Designing a minibinder for NirD

A leucine on one strand of our target meets the binder in two ways at once: its backbone offers a hydrogen bond, and its side chain offers a hydrophobic surface. The target is NirD, the small subunit of nitrite reductase from Actinomycetes, and its partner is a 77-residue minibinder. Every structure and binding effect here is computed, not measured.

Here is the target: MTLTIPERTASAATAPTSATATATTTATETATAEPAAVGWFPVCEADALEPEWGEAVLVEGRQIALVLAAPGELYAVDHRDPVMGAYVMARGIVGSRGERATIASPLLKQVYDLQTGACLDDPSLALSTYRTRVVGGMIEIEIAA

And here is the starting binder: SWERVPIEDLPPSLVEMLEKEFGSPPAIYRAYQKGNEILLSLIFNGERYEVSVEFELDENGNPIFDPDSLRIRRRKR

Co-folded model of the target and the binder:
């Protein structure tokens, strides 16, 4: 368990606008668990990312690292480190080798090509990659079966 | 002050509560904790929401989220 109750302080002030859907009548039962959805999923605002910085998102049961390597250079790869199985790739070190944008695992320092997912120094290792696009200021990720 | 909660550390019970409240799974891209309060940024149906909720720990240290504390605010960009 990763949450604790270290201390209580006043929360940040925000206008108390209820965005609760009117009543619970809009709730729709999902009959069965859906194993994988396909399509483009909006996951965060483009303005939430910083160049040379990774952000993890949880979308459709997947943890995906969004990496803005430079302005206009957005990549999406698995958040899970394929060597150790830990969900850490968004905290990796963004860099480059030649023209290739890269991210180095924070645990073991393997370096992965952000476009292909391939590990530069070990061809047996790769991150899955996901197509990205920005629509109306929203980052979308393509999740295929 | 608010401390960042890595997405990988979000309790499954919180994710399940949000799925139930929204009717399907929202995308979650940012989380913070201050004391027993969690503040989340999420996307549902292409819209940004800020959500806050409070929790207590049970005797095993697992979080129990208080549904009466749940606050959902839609945000324009």
């Amino acid at each position: 368990m990763t949450l604790t109750i270290p201390e209580r302080t006043a929360s940040a002030a925000t206008a108390p606008t209820s965005a609760t859907a009117t009543a619970t009548t809009t709730a729709t039962e999902t009959a069965t668990a859906e194993p994988a959805a396909v399509g483009w999923f909006p996951v965060c605002e483009a303005d939430a990312l910083e160049p040379e910085w990774g952000e993890a998102v949880l979308v459709e049961g997947r943890q995906i690292a969004l990496v803005l390597a430079a302005p206009g250079e957005l990549y999406a790869v698995d958040h899970r480190d394929p060597v150790m199985g830990a969900y850490v790739m968004a905290r990796g070190i963004v860099g480059s080798r030649g023209e290739r944008a890269t991210i180095a695992s924070p645990l073991l320092k393997q370096v992965y090509d952000l476009q292909t997912g391939a590990c530069l120094d070990d061809p047996s290792l790769a991150l899955s990659t996901y197509r990205t696009r920005v629509v109306g200021g929203m980052i979308e990720i393509e999740i295929a079966a | 002050s608010w401390e960042r909660v890595p997405i990988e550390d979000l309790p499954p019970s919180l994710v399940e509560m949000l799925e139930k409240e929204f009717g399907s799974p929202p995308a979650i891209y940012r989380a913070y904790q201050k004391g027993n309060e969690i503040l989340l940024s999420l996307i549902f149906n292409g819209e940004r929401y800020e959500v806050s909720v409070e929790f207590e720990l049970d005797e095993n240290g697992n979080p129990i989220f208080d549904p009466d504390s749940l606050r959902i605010r839609r945000r324009k960009r």

That leucine is target Leu58, which pairs backbones with binder Ile28 and also touches binder Ile7 and Val15. Nearby, the binder's sheet covers target Pro42 through Glu45. Binder Arg4 and Arg30 form salt bridges with target Glu55, binder Glu8 forms one with target Arg91, and the target's N-terminal tail lies against the binder. Each round edits the baseline, meaning the best binder so far.

Round 1. We begin with p.Arg77Met, at the binder's last residue, where arginine only grazes target Glu45. With it installed, the binder is predicted to prove about equivalent, and the baseline stays. The methionine rests on target Met138, but the pose shifts and three binder residues lose contacts with the target's tail. Gain and loss may cancel.

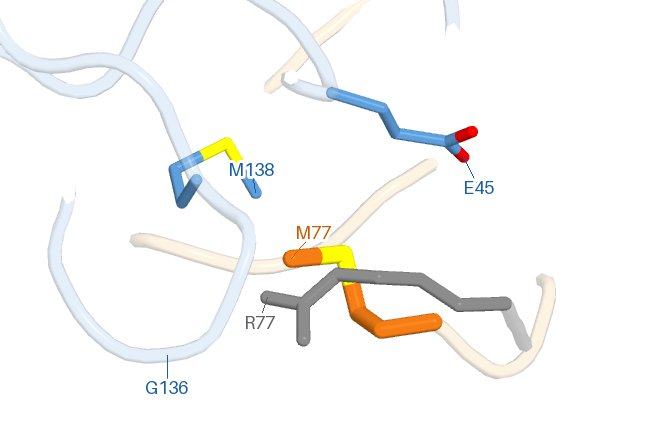
The p.Arg77Met edit, with the old side chain gray, the new one orange, and target Glu45, Gly136 and Met138 blue. In every panel, a dashed line is a polar contact in that particular model; only those that persist from model to model count as bonds in the text.

Round 2. Next comes p.Ser41Lys, in the second strand, where serine has no lasting target contact. The edit seems favorable to predicted binding, and we carry it forward. Lysine finds no steady partner either, so the benefit may be indirect: in the shifted pose, binder Ile7 reaches target Val57, binder Glu8 settles against target His79, and binder Tyr29 hydrogen-bonds to target Glu45.

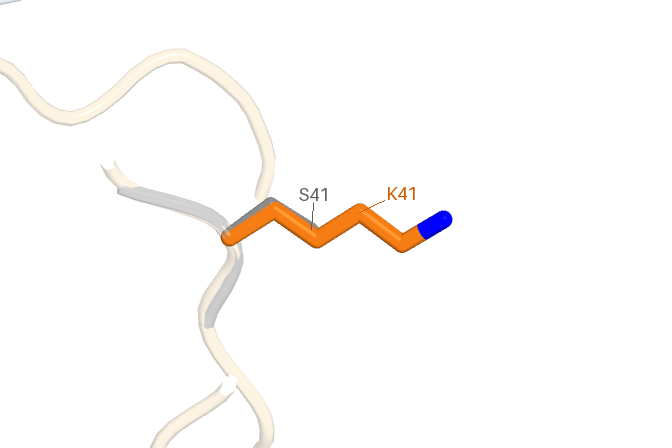
The p.Ser41Lys edit, with the old binder laid onto the new pose and no target residue close enough to draw.

Round 3. Now consider p.Gly46Phe with p.Gly61Leu. The first glycine, in a loop, brushes target Pro42 and Met138; the second, in the fourth strand, has no steady contact. The pair leaves a far weaker predicted binder and is dropped. No reliable pose emerges. Glycine permits tight spaces and unusual backbone angles, so either replacement might strain the fold.

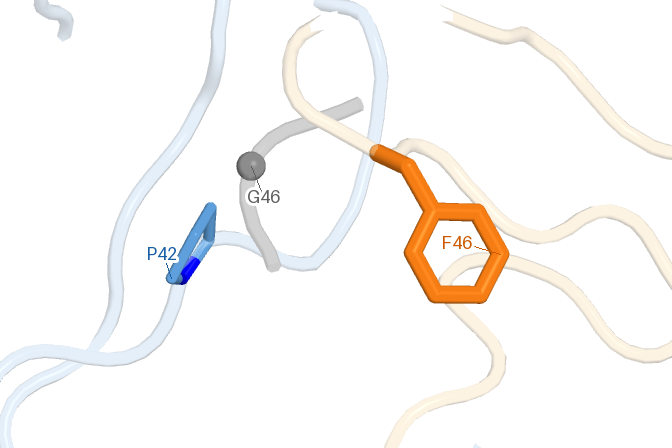
The p.Gly46Phe edit, laid onto the earlier pose beside target Pro42.

Round 4. In the first strand, p.Arg30Met replaces an arginine that forms a salt bridge with target Glu55 and a hydrogen bond with the backbone of target Ala48. The computed affinity trails the baseline's by a wide margin, so arginine stays. Methionine only skims those two residues. Having neither charge nor a side-chain hydrogen-bond donor, it plausibly cannot secure this pose.

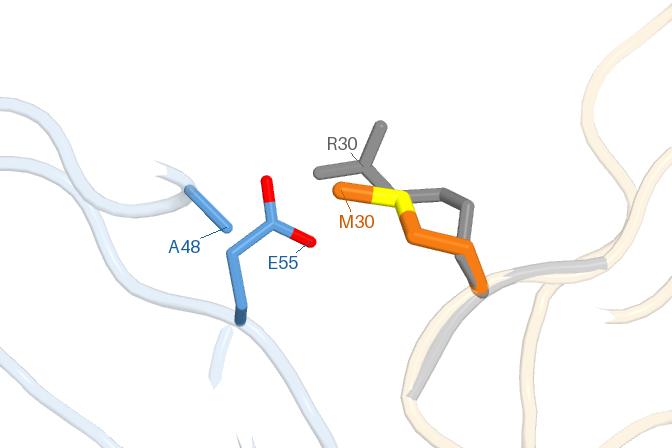
The p.Arg30Met edit near target Ala48 and Glu55, with the old binder laid onto the new pose.

Round 5. Here p.Ile43Asn comes with p.Ser52Thr. The second-strand isoleucine lies against target Pro42, Val43 and Met138, while the third-strand serine has no stable contact. The pair probably improves binding, by this prediction, and both edits join the baseline. Asparagine keeps target Pro42 and Val43 but releases Met138, and threonine finds no partner. Contacts are lost elsewhere too, so they do not explain the gain.

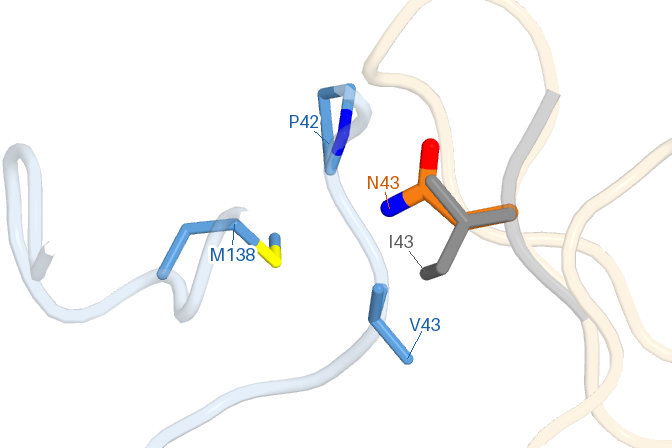
The p.Ile43Asn edit near target Pro42, Val43 and Met138, with the old binder laid onto the new pose.

Round 6. We turn to p.Arg4Gln and p.Asn43Gln. The loop arginine pairs with target Glu55, and the asparagine touches target Pro42 and Val43. With both edits installed, the binder is expected to prove far inferior, and neither is kept. The complex cannot be placed with confidence. Losing the salt bridge is a plausible cause, though the longer side chain at binder position 43 may contribute.

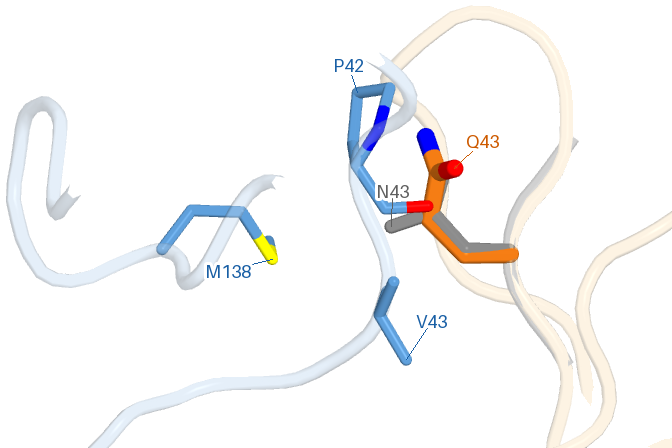
The p.Asn43Gln edit, laid onto the earlier pose near target Pro42, Val43 and Met138.

Round 7. Take p.Glu8Tyr with p.Asn43Phe. The loop glutamate hydrogen-bonds to target His79, leans on target Tyr87 and pairs with target Arg91; the asparagine sits on target Pro42 and Val43. The combination seems strongly unfavorable to modelled binding, and we leave it behind. There is no trustworthy pose to inspect. Tyrosine cannot replace the charge pair, and phenylalanine may crowd its neighbors, but we cannot separate the effects.

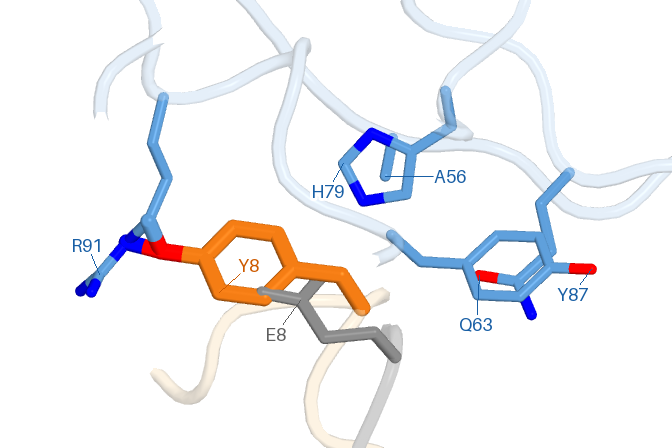
The p.Glu8Tyr edit among target Ala56, Gln63, His79, Tyr87 and Arg91.

Round 8. In the first strand, p.Ala27Thr and p.Ile28Met change the alanine on target Val43 and the isoleucine paired with target Leu58. They leave a weaker binder in the prediction, so the baseline holds. The pose moves, yet the same contacts survive, backbone hydrogen bond included. The contacts give no explanation, although the new shapes may fit less snugly.

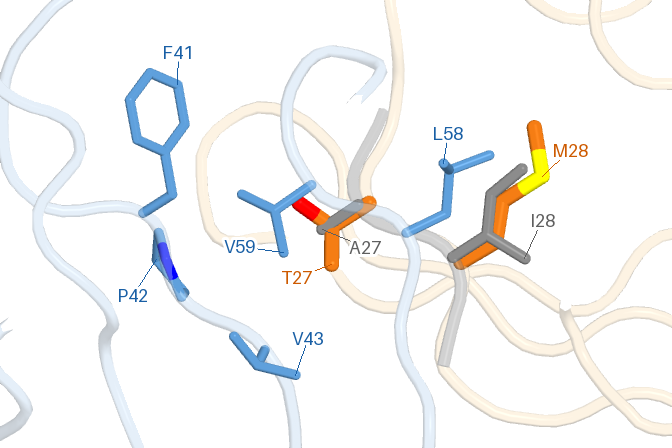
The p.Ala27Thr and p.Ile28Met edits beside target Phe41, Pro42, Val43, Leu58 and Val59.

Round 9. With p.Gly46Tyr we return to the loop glycine, which lightly touches target Pro42. The predicted affinity falls short of the baseline's, and glycine stays. Yet tyrosine lies against target Pro42 and Glu140 and hydrogen-bonds to the latter. Added contacts need not mean a better design. As round 3 also allows, this loop may prefer glycine's backbone freedom.

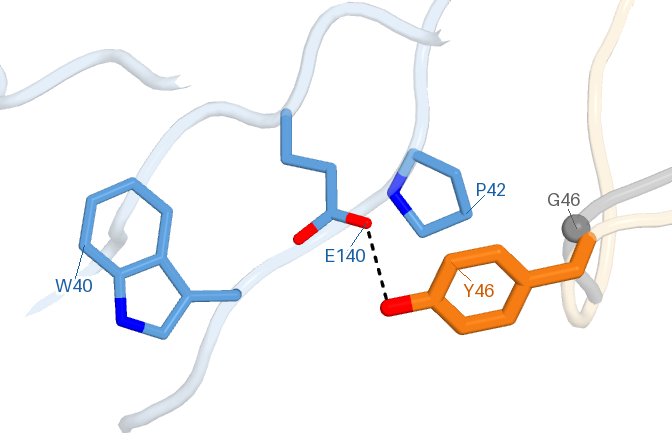
The p.Gly46Tyr edit beside target Trp40, Pro42 and Glu140.

Round 10. Now p.Ala27Met and p.Ile28Tyr revisit the residues facing target Val43 and Leu58. By the computation, they probably impair binding severely, and both are discarded. No dependable pose is found. Together with round 8, this suggests little room for bulkier replacements where the strands meet, though neither position is tested alone.

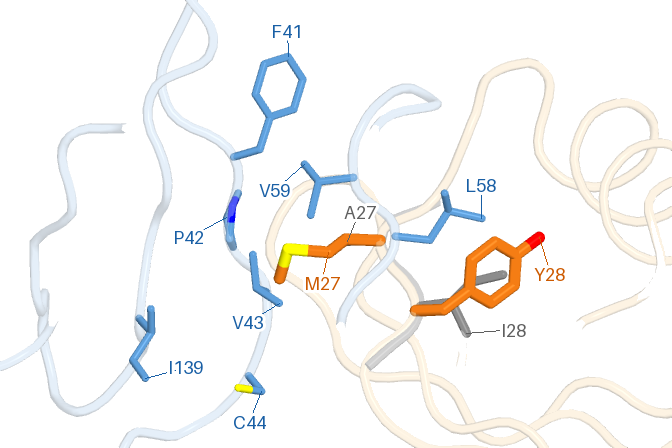
The p.Ala27Met and p.Ile28Tyr edits, laid onto the earlier pose near target Val43, Cys44, Leu58 and Val59.

Round 11. Next are p.Tyr29Phe and p.Ile38Val. The first-strand tyrosine covers target Val43, Cys44 and Val57, and the second-strand isoleucine touches target Leu3. With these installed, the binder is predicted to prove about equivalent, and the baseline is unchanged. Both new residues keep the same partners, suggesting that the hydroxyl and the extra methyl group add little here.

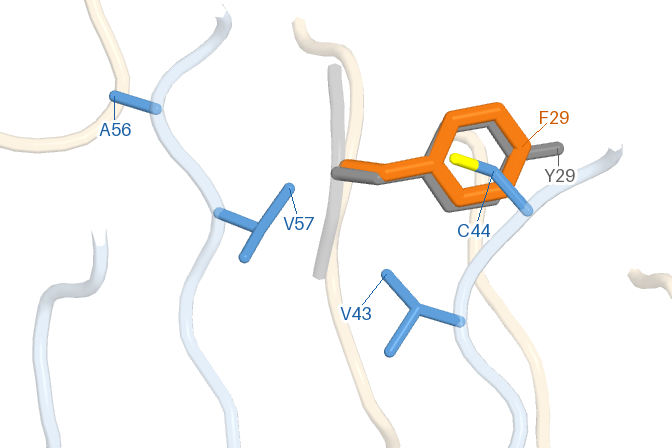
The p.Tyr29Phe edit against target Val43, Cys44, Ala56 and Val57.

Round 12. In the binder's terminal loop, p.Lys76Pro replaces a lysine with no persistent target contact. It seems inconsequential for predicted binding and is not adopted. Proline makes no steady contact either, so its backbone restriction may matter little in this setting.

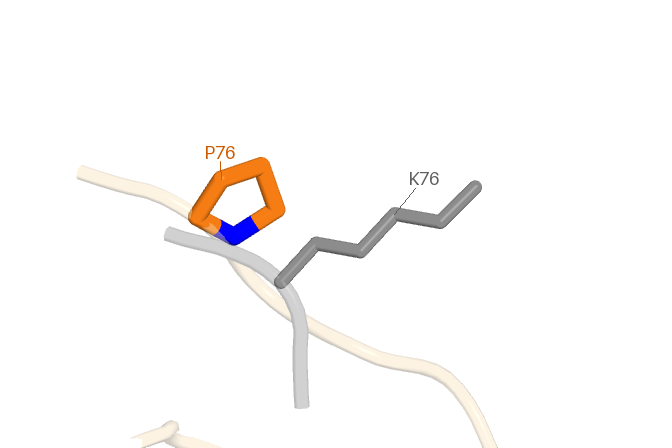
The p.Lys76Pro edit, with no target residue close enough to draw.

Round 13. We pair p.Arg4Met with p.Arg77Met. The first arginine forms a salt bridge with target Glu55, and the second grazes target Glu45. The edits leave a weaker modelled binder and are set aside. Binder Met4 has no steady partner, while binder Met77 still only grazes target Glu45. Since p.Arg77Met alone is neutral on the starting design, the lost salt bridge is the likelier cause.

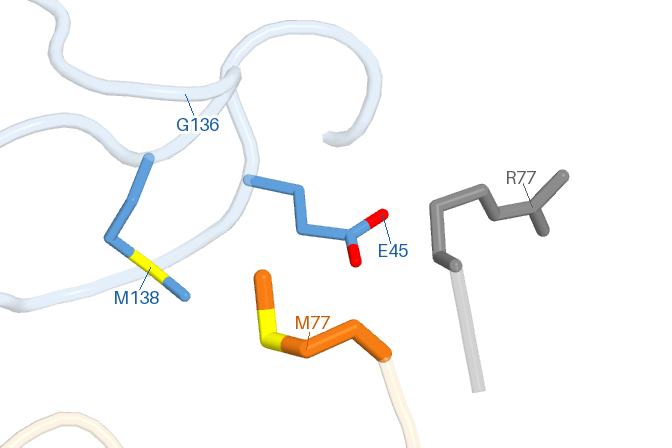
The p.Arg77Met edit near target Glu45, Gly136 and Met138.

Round 14. Consider p.Asn36Tyr with p.Phe55Ser. The loop asparagine touches target Ile5, and the third-strand phenylalanine touches target Leu3 and Ile5. The computed affinity roughly equals that of the baseline, which stays. Tyrosine spreads over target Pro6, Glu7 and Arg8, hydrogen-bonding to that glutamate's backbone. Serine keeps only target Ile5, and binder Arg48 loses its salt bridge to target Glu45, so the changes may offset one another.

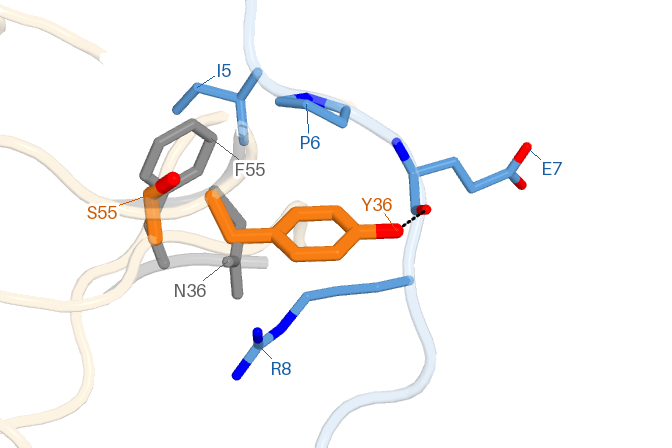
The p.Asn36Tyr and p.Phe55Ser edits near target Ile5 through Arg8, with the old binder laid onto the new pose.

Round 15. In the third strand, p.Arg48Phe replaces the arginine paired with target Glu45. It probably improves binding, according to the prediction, and enters the baseline. The ring lies across target Cys44, Glu45 and Met138, and binder Arg77 moves against target Glu45. Covering this partly hydrophobic patch apparently outweighs losing both the old salt bridge and the one between binder Arg30 and target Glu55.

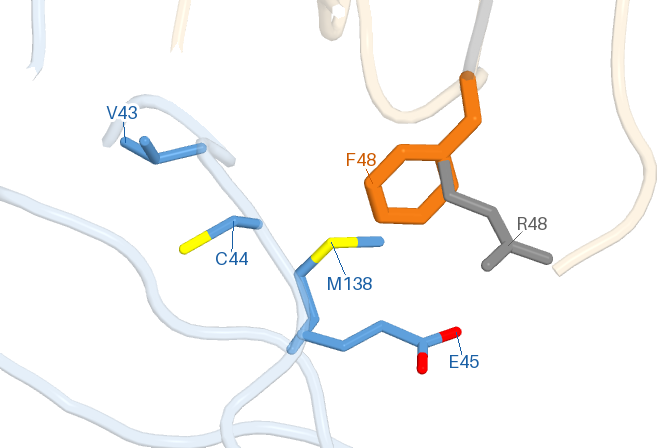
The p.Arg48Phe edit near target Val43, Cys44, Glu45 and Met138, with the old binder laid onto the new pose.

Round 16. Now p.Tyr29Phe and p.Lys76Pro come together. The tyrosine covers target Val43, Cys44 and Val57; the lysine has no steady partner. With both installed, the binder is expected to prove superior, and we keep them. Phenylalanine retains target Val43 and Cys44, and proline stays unengaged. Binder Pro25 reaches target Glu60 and binder Arg77 reaches target Met138, while binder Arg30 loses its hydrogen bond. Given rounds 11 and 12, the benefit may depend on the pairing or on binder Phe48.

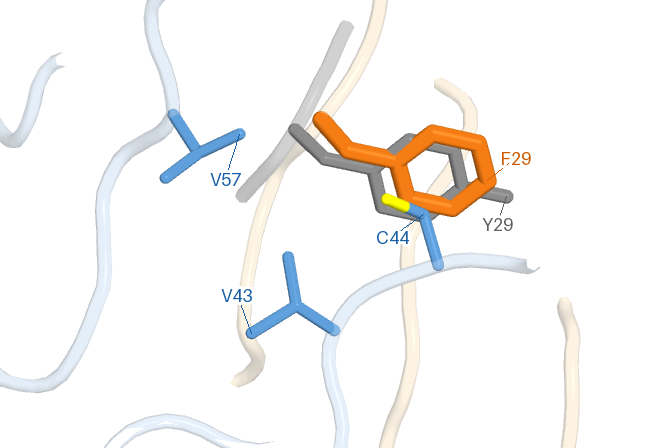
The p.Tyr29Phe edit beside target Val43, Cys44 and Val57.

Round 17. We try p.Ile38Val alone, where the isoleucine now rests on target Ile5. It seems to matter little for modelled binding, so isoleucine remains. Valine only brushes target Leu3, but binder Val5 and Phe65 settle onto that leucine. The target's tail may simply rearrange to compensate.

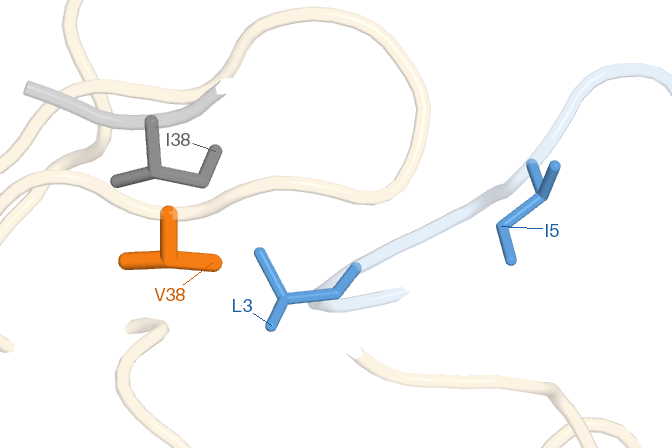
The p.Ile38Val edit near target Leu3 and Ile5.

Round 18. Here p.Asp9Asn accompanies p.Phe29Met. The loop aspartate skims target Ile5, and the phenylalanine covers target Val43 and Cys44. The edits leave a far weaker predicted binder and are not kept. Asparagine grazes target Met1, while methionine trades target Val43 for Glu55 and Val57. Binder Ile7 and Glu8 also lose some packing. The missing ring may be responsible, but the charge change cannot be excluded.

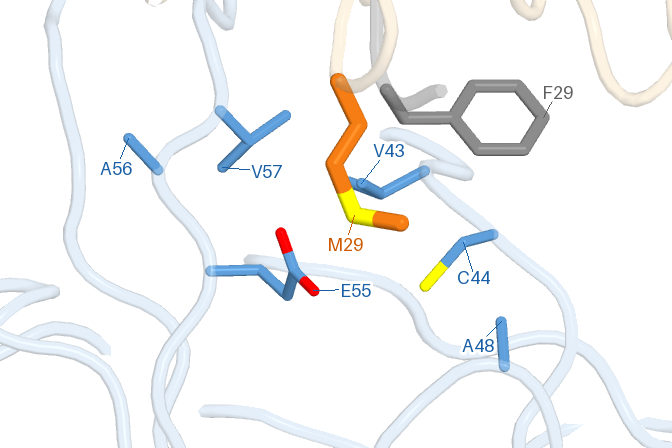
The p.Phe29Met edit among target Val43, Cys44, Ala48, Glu55, Ala56 and Val57.

The best design is therefore the one from round 16, carrying p.Tyr29Phe, p.Ser41Lys, p.Ile43Asn, p.Arg48Phe, p.Ser52Thr and p.Lys76Pro. It is predicted to bind far better than the start, with a confidently modelled interface.

Here is its sequence: SWERVPIEDLPPSLVEMLEKEFGSPPAIFRAYQKGNEILLKLNFNGEFYEVTVEFELDENGNPIFDPDSLRIRRRPR

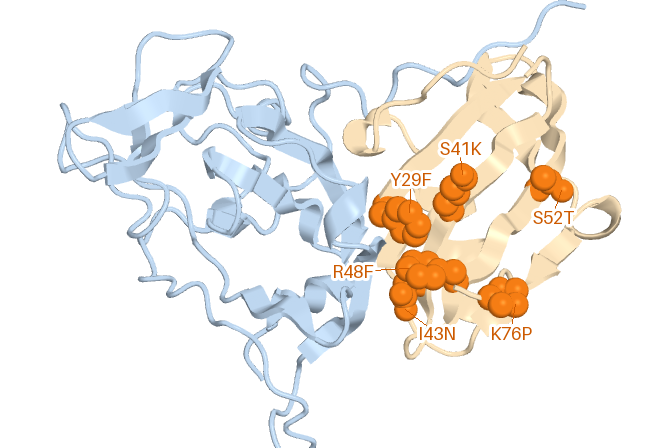
The final complex, with the target pale blue, the binder pale orange, and side chains that differ from the start as orange spheres.

So what does NirD want from a binder? The predictions favor a strand paired with target Leu58, with a small residue at binder position 27, isoleucine at 28, and hydrophobic support from 7 and 15. They favor aromatic rings at binder positions 29 and 48, over the patch formed by target Val43, Cys44 and Met138. Beside them, asparagine suits binder position 43, though it is never tested alone.

Around that core, the predictions favor keeping binder Arg4 opposite target Glu55, and binder Glu8 at target His79 and Arg91. They also favor arginine over methionine at binder position 30, although its contacts fade in later designs. Contacts with the target's tail look more negotiable. They argue against enlarging the pair at binder positions 27 and 28, replacing binder Gly46 with a ring, or neutralizing binder positions 4, 8 and 30, bearing in mind that much of this evidence comes from paired edits.